Student: The nanobody covers a mostly helical surface of a Lactococcus prophage protein, where hydrophobic side chains lie among charged ones.

The target is: MDYTEFRKYVEENTRAQGKFLEKATVYLLDKNASRKLAAKWPDSRIEKEANKMWDMNISGAFTNVAEGIKNAENKPRFHNHEEQVSYWINFMNEYEFLENFTDGIDDMEFE

The starting binder is: EVQLVESGGGLVKPGGSLRLSCAASGFTTEFWGQAWFRQAPGKEREFVSKISRDGSTEYADSVKGRFTISRDNAKNSLYLQMNSLRAEDTAVYYCARLTLEEGKVELIWGQGTLVTVSS

Predicted starting complex, target first:
């Protein structure tokens, strides 16, 4: 899988994106309330920053899965891209990646 | 276009109760998080309570045990039951909803309803 395929797979097969954005947006609104008046962010910037936080999080998840696959023992040679994609999906299923990633959002702390 | 309309605000004595409602008007699509915020005169808007898409709830420490957030998905409505009201709860209360449009979060706010807690 490339990043675009991975991101689409996670976003279409889980509630992770929406769950993350709920948490991030409330965090950003609460943080914004503590800003001085001259430093306040408009709602559009809160939305943009929440979406950026998701971009970084899903990119980090991709890197982690890609590294796990790179380091996997007995990895077969792929004859085509479809075989590689199937291997990624099976790898993620074996480690319950989608469930663990989605559930892990509950424990995230934002800086 | 979706509009959020709050209702149920008013004047109440300390220790009293109010129930706020937030109804969506117009065509609505899937909502994720739903929340109440409030803004007292001369103060910043602050978080009161949220209900997540999965039904889990959170409360600001200042309202825990006194306020209860709930929803009725069939009526597309959000509620805030406010008990044991105090003078410091005096504020304009806003409902907010999050939508996910083309993979991006969008905030929708109501116009607010005034709650005054006074002797």
């Amino acid at each position: 899988m490339d990043y675009t395929e991975f991101r689409k797979y996670v976003e279409e097969n889980t509630r992770a994106q929406g769950k993350f954005l709920e948490k991030a947006t409330v965090y950003l609104l609460d943080k914004n309330a503590s800003r001085k008046l001259a430093a306040k962010w408009p709602d559009s910037r809160i939305e943009k920053e929440a979406n950026k936080m998701w971009d970084m999080n899903i990119s980090g998840a991709f890197t982690n899965v890609a590294e796990g696959i790179k380091n996997a023992e007995n990895k077969p040679r792929f004859h085509n891209h479809e075989e590689q994609v199937s291997y990624w999906i099976n790898f993620m299923n074996e480690y319950e990646f989608l469930e663990n990633f989605t559930d892990g959002i509950d424990d995230m702390e934002f800086e | 276009e979706v509009q959020l309309v709050e209702s149920g605000g008013g004047l109440v004595k300390p220790g009293g109760s109010l129930r706020l409602s937030c109804a969506a008007s117009g065509f609505t699509t899937e909502f994720w998080g739903q929340a109440w915020f409030r803004q007292a005169p001369g103060k910043e808007r602050e978080f009161v309570s949220k209900i997540s898409r999965d039904g889990s709830t959170e409360y600001a420490d200042s309202v825990k045990g006194r306020f209860t957030i709930s929803r009725d998905n069939a009526k597309n409505s959000l509620y805030l039951q406010m008990n044991s009201l105090r003078a410091e709860d005096t504020a304009v209360y806003y409902c907010a909803r999050l939508t996910l449009e083309e993979g991006k979060v969008e905030l929708i706010w109501g116009q607010g309803t005034l709650v005054t807690v006074s002797s």

How should I read the comparisons?

Tutor: All structures and binding effects are model predictions, so experiments might disagree. Each candidate is compared with the parent sequence, the best design so far. Numbering is sequential along each chain and follows no antibody scheme.

Student: Take K to D at position 50 in CDR2 and L to Y at position 98 in CDR3. The lysine rests on target V26, the leucine on target E22 and T25.

Tutor: The pair scores below the parent sequence, with no reliable pose. Aspartate may be repelled by target E22, or tyrosine may crowd the helix.

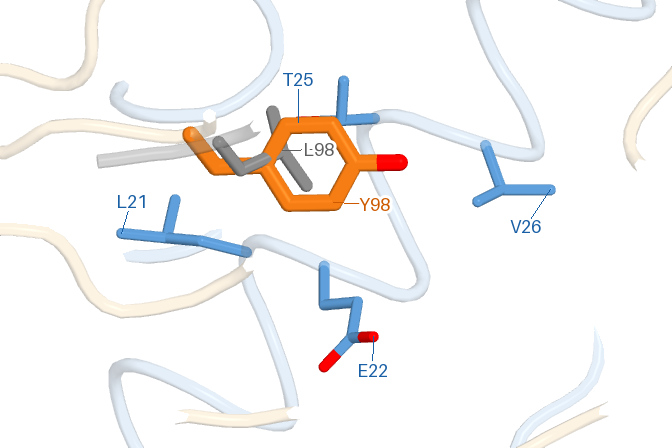
L to Y at position 98 near target E22 and T25, with the old side chain gray, the new one orange and target residues blue. Throughout, dashed lines are the polar contacts of just the one model drawn; only those that persist from model to model count as bonds in the text.

Student: What about W to H at position 32 in CDR1 and L to Y at position 100 in CDR3? The tryptophan covers target R15, G18 and E22; the leucine grazes target Q17 and L21.

Tutor: This candidate underperforms in silico. Its placement is uncertain, so lost hydrophobic cover is only a possible cause.

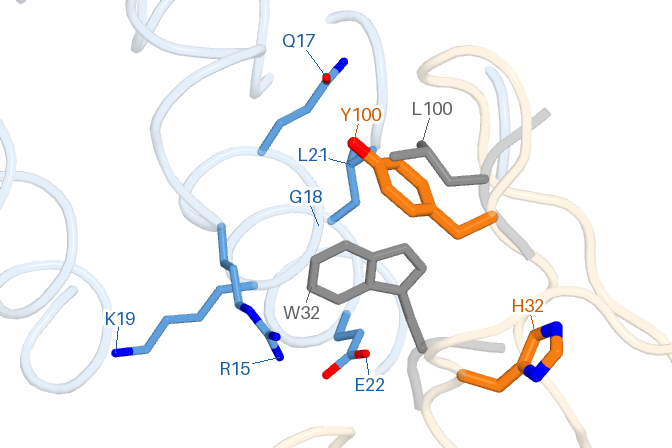
W to H at position 32 and L to Y at position 100, near target G18 and L21.

Student: And R to S at position 53 in CDR2, with L to I at position 107 in CDR3? The arginine sits near target R15 and makes a backbone hydrogen bond to target E22. The leucine contacts target T25, L29, D43 and E47.

Tutor: They come out ahead in the prediction, and both carry forward. Serine adds a hydrogen bond to target E22, isoleucine also reaches target I46, and binder E30 gains a salt bridge with target R15. Less charge repulsion and closer packing could each contribute.

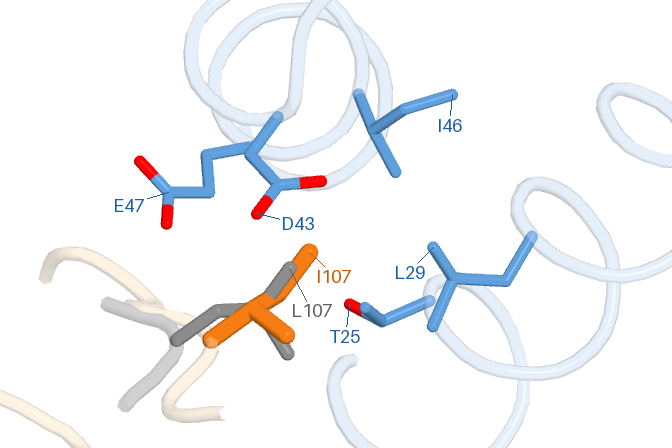
L to I at position 107, among target T25, L29 and I46.

Student: How does G to Y at position 103 fare? This CDR3 glycine has a backbone hydrogen bond to target Q17.

Tutor: It is predicted to impair binding. Tyrosine loses that bond and only brushes target Q17 and N51, while binder K104 leaves target N51. The loop may need glycine's flexibility.

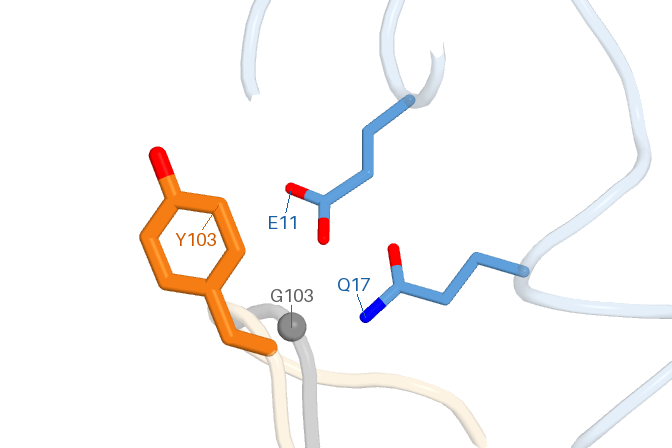
G to Y at position 103, near target E11 and Q17.

Student: Consider S to G at position 53 with L to Y at position 100. The serine bonds to target E22; the leucine skims target Q17 and L21.

Tutor: That scores far below the parent sequence, without a dependable pose. Losing the hydroxyl or accommodating the ring might be responsible.

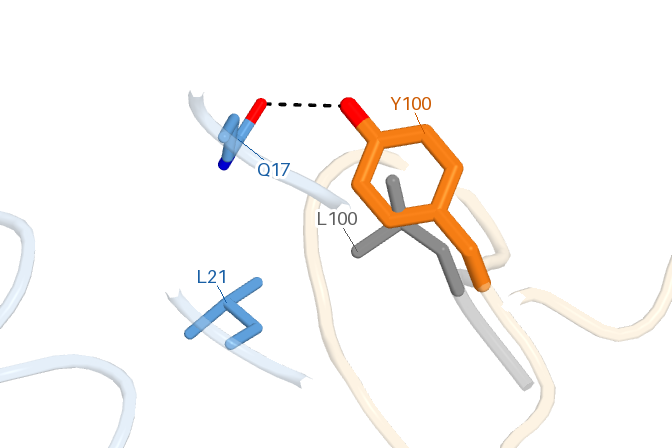
L to Y at position 100, beside target Q17 and L21.

Student: What of L to T at position 98, where leucine lies against target E22 and T25?

Tutor: It comes out behind in the prediction. Threonine keeps only target T25. Binder L100 gains target Q17, but binder F47 and K104 lose target V26 and N51, respectively. Threonine probably underfills the space.

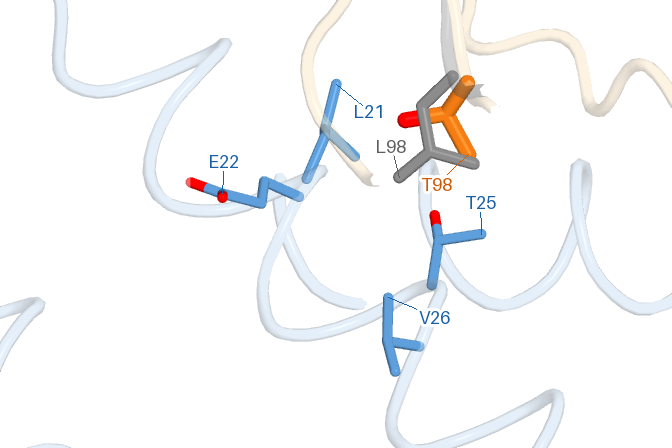
L to T at position 98, beside target E22 and T25.

Student: Next is L to V at position 100 with G to H at position 103. The leucine grazes target Q17 and L21, and the glycine bonds to that glutamine.

Tutor: The combination is predicted to be damaging. Valine meets target L21 and histidine target E11 and Q17, yet binder K104 and V105 both lose target N51. The new contacts may displace the loop.

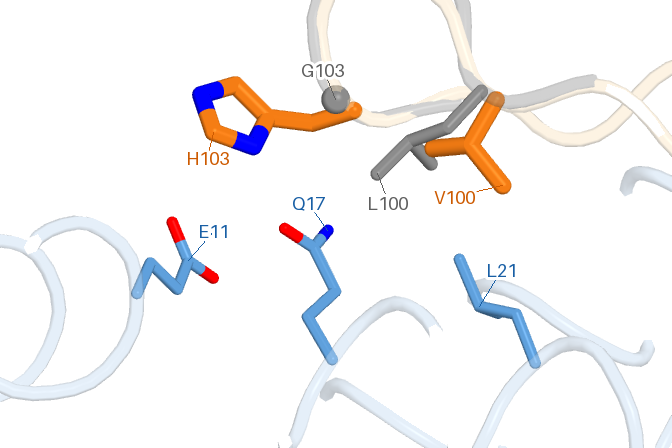
L to V at position 100 and G to H at position 103, near target E11, Q17 and L21.

Student: In CDR1, what about E to D at position 30 and G to F at position 33? The glutamate pairs with target R15, and the glycine's backbone bonds to target E22.

Tutor: They underperform in silico. Aspartate loses the salt bridge, perhaps for lack of reach. Phenylalanine settles on target E22 and V26, but binder F47 loses target V26 and D30, possibly offsetting that gain.

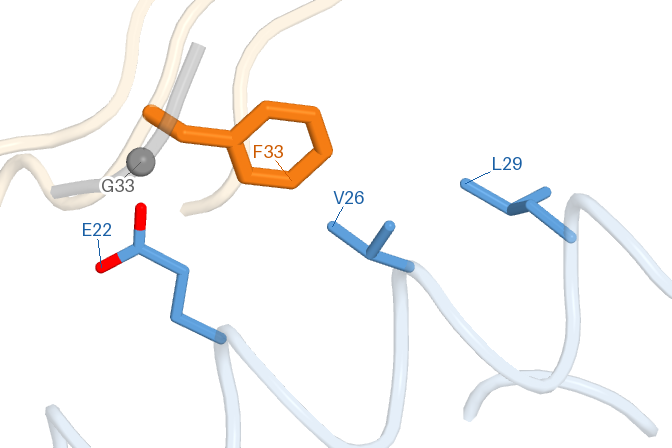
G to F at position 33, near target E22 and V26.

Student: And E to Q at position 30 with V to L at position 105? The glutamate pairs with target R15; the CDR3 valine touches target L21 and E47 and bonds through its backbone to target N51.

Tutor: This candidate scores below the parent sequence. The salt bridge disappears, as do backbone bonds to target N51 and Q17. Leucine retains the packing, but its length may shift CDR3.

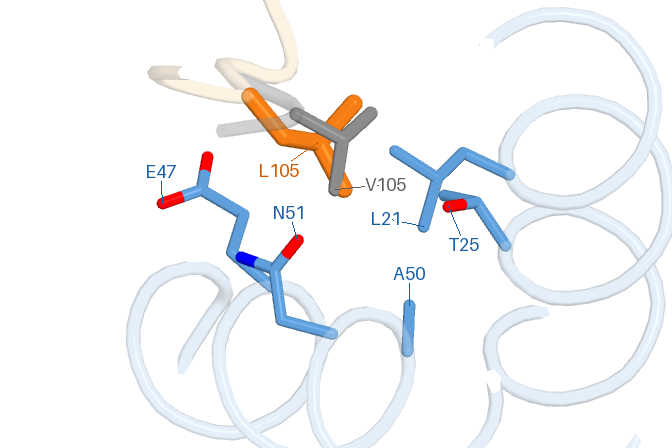
V to L at position 105, among target L21, E47 and N51.

Student: Take W to S at position 32 and I to W at position 107. The tryptophan covers target R15 and G18; the isoleucine nestles among target T25, L29, D43, I46 and E47.

Tutor: They are predicted to impair binding severely, and no trustworthy pose emerges. Tryptophan may overfill the isoleucine's site, while serine offers little hydrophobic surface.

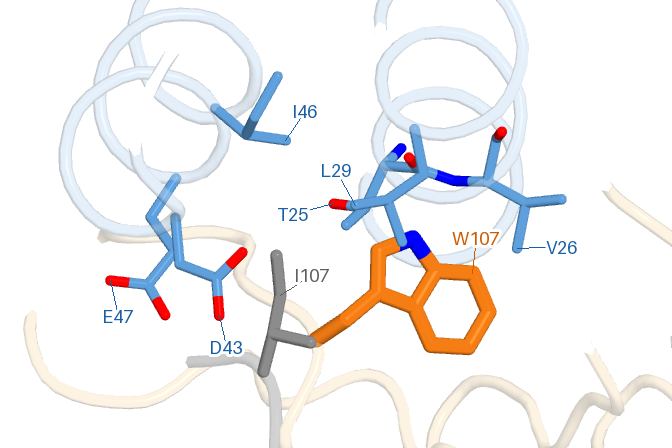
I to W at position 107, overlaid on the parent sequence's pose near target T25, L29 and I46.

Student: What about W to I at position 32, again replacing the ring over target R15 and G18?

Tutor: It far outperforms the parent sequence in silico and carries forward. Isoleucine contacts target G18, L21 and E22. That glutamate trades backbone bonds from binder G33 and S53 for a salt bridge with binder K50 and a hydrogen bond with binder S52. Although binder E30 loses target R15, a compact hydrophobic residue seems to seat the helix better.

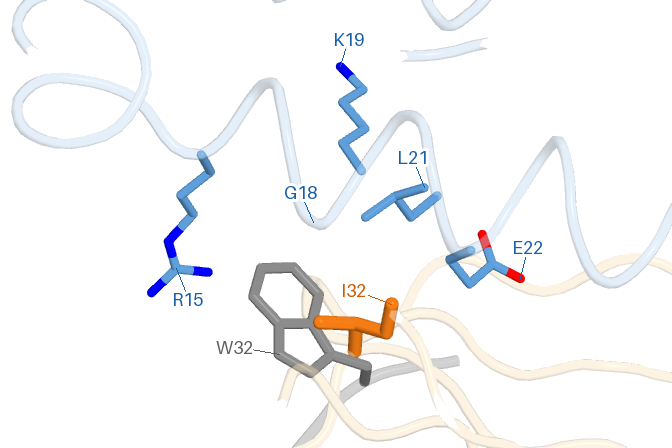
W to I at position 32, facing target G18, L21 and E22.

Student: Then I to N at position 32 with G to S at position 103? The isoleucine has those three contacts, and the glycine bonds to target Q17.

Tutor: The pair falls far behind in the prediction. Serine preserves the backbone bond, but asparagine hardly reaches target E22, and binder K50 loses its salt bridge. That suggests position 32 matters more, without isolating it.

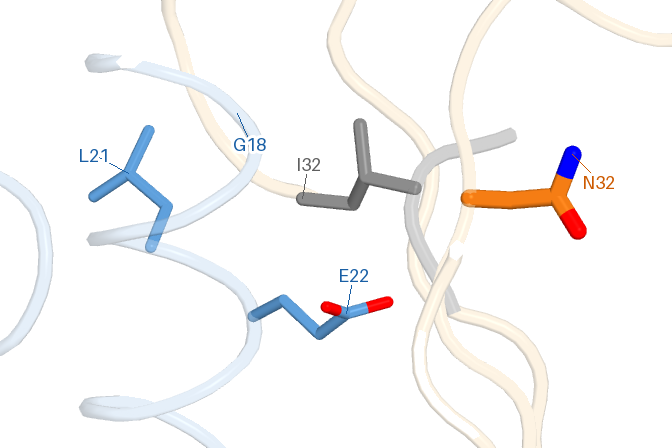
I to N at position 32, facing target G18, L21 and E22.

Student: Consider F to P at position 31 in CDR1 and E to K at position 106 in CDR3. The phenylalanine has no stable target contact; the glutamate brushes target E47.

Tutor: Together they are predicted to be advantageous, and both are kept. Lysine forms a salt bridge with target E47, plausibly turning repulsion into attraction. Proline makes no lasting contact, so its share is unclear.

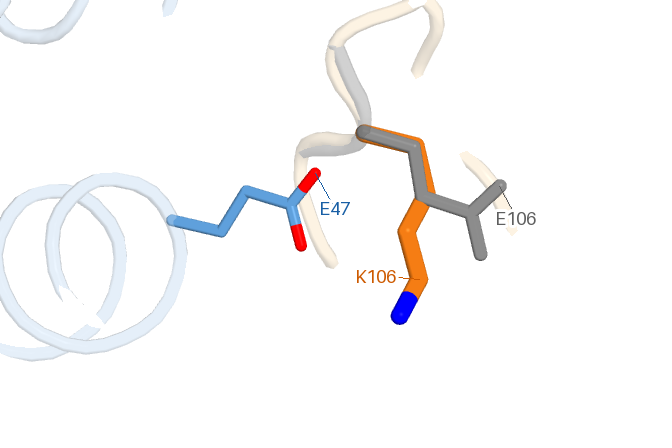
E to K at position 106, beside target E47.

Student: How about S to T at position 52 in CDR2 with L to W at position 98? The serine bonds to target E22; the leucine touches target E22 and T25.

Tutor: This scores far below the parent sequence. Threonine loses the bond, tryptophan lies on target T25 and V26, and binder K50 loses that valine. The ring may push its neighbours away.

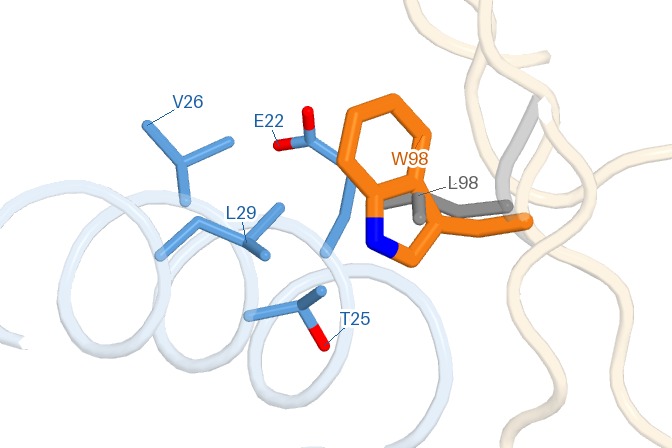
L to W at position 98, near target T25 and V26.

Student: And G to L at position 33, where glycine now only grazes target E22?

Tutor: The mutation is predicted to be tolerated, scoring about level, and is not kept. Leucine rests on target E22, but binder framework residues F37 and F47 lose their packing, so the effects may cancel.

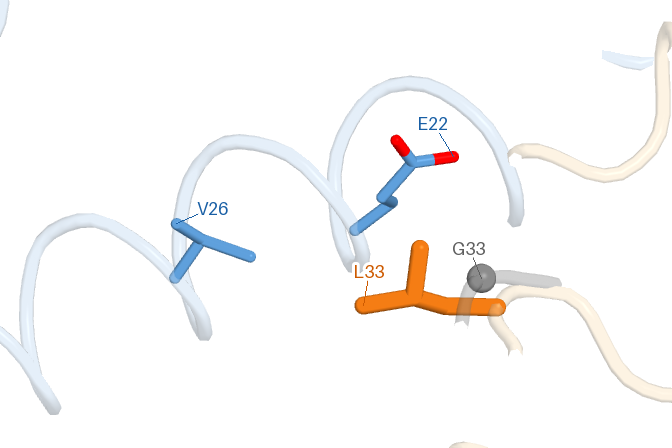
G to L at position 33, near target E22 and V26.

Student: Take S to K at position 52 with L to Y at position 100. The serine bonds to target E22; the leucine now leans on target Q17.

Tutor: They underperform badly in silico. Tyrosine contacts target Q17 and L21, while lysine touches target E22 without a hydrogen bond or salt bridge. The missing serine bond may be costly, though tyrosine could share the blame.

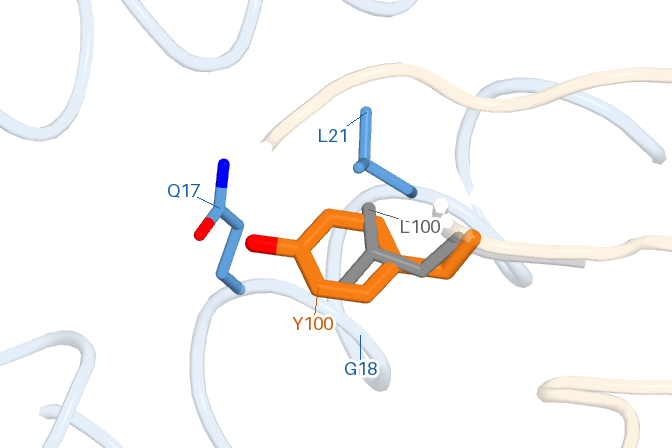
L to Y at position 100, near target Q17, G18 and L21.

Student: What of S to E at position 53 and K to Y at position 104? The serine skims target R15, and the CDR3 lysine lies against target N51.

Tutor: They come out about even in the prediction, so the parent sequence stays. Glutamate only brushes target R15, and tyrosine contacts target E47 and N51. The contacts don't explain why the extra packing brings no gain.

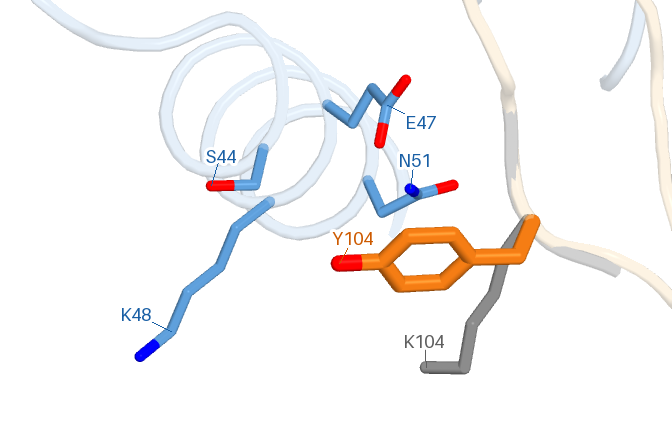
K to Y at position 104, near target E47 and N51.

Student: Which candidate ranks highest overall?

Tutor: The one carrying P31, I32, S53, K106 and I107, which scores far above the start and has a confidently predicted interface.

Its sequence is: EVQLVESGGGLVKPGGSLRLSCAASGFTTEPIGQAWFRQAPGKEREFVSKISSDGSTEYADSVKGRFTISRDNAKNSLYLQMNSLRAEDTAVYYCARLTLEEGKVKIIWGQGTLVTVSS

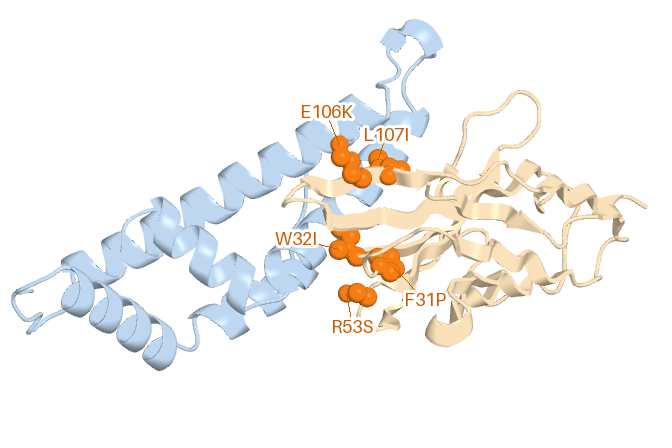
The final complex, with the target pale blue, the binder pale orange and side chains that differ from the start as orange spheres.

Student: What does this target want from a binder?

Tutor: The predictions favor medium-sized hydrophobic side chains on the helices: binder I32 on target G18 and L21, binder L98 on target T25, binder V105 on target L21, and binder I107 against target L29 and I46. They also favor complementary polar partners, with binder K50 and S52 at target E22 and binder K106 at target E47. In the binder's framework, F37, F47 and W109 extend the packing, and E44 pairs with target K40.

They favor keeping binder G103 and the CDR3 backbone bonds to target Q17 and N51. They disfavor polar residues at binder position 32, threonine at 98, and aromatic rings at 98, 100, 103 and 107, though much of that evidence comes from paired mutations.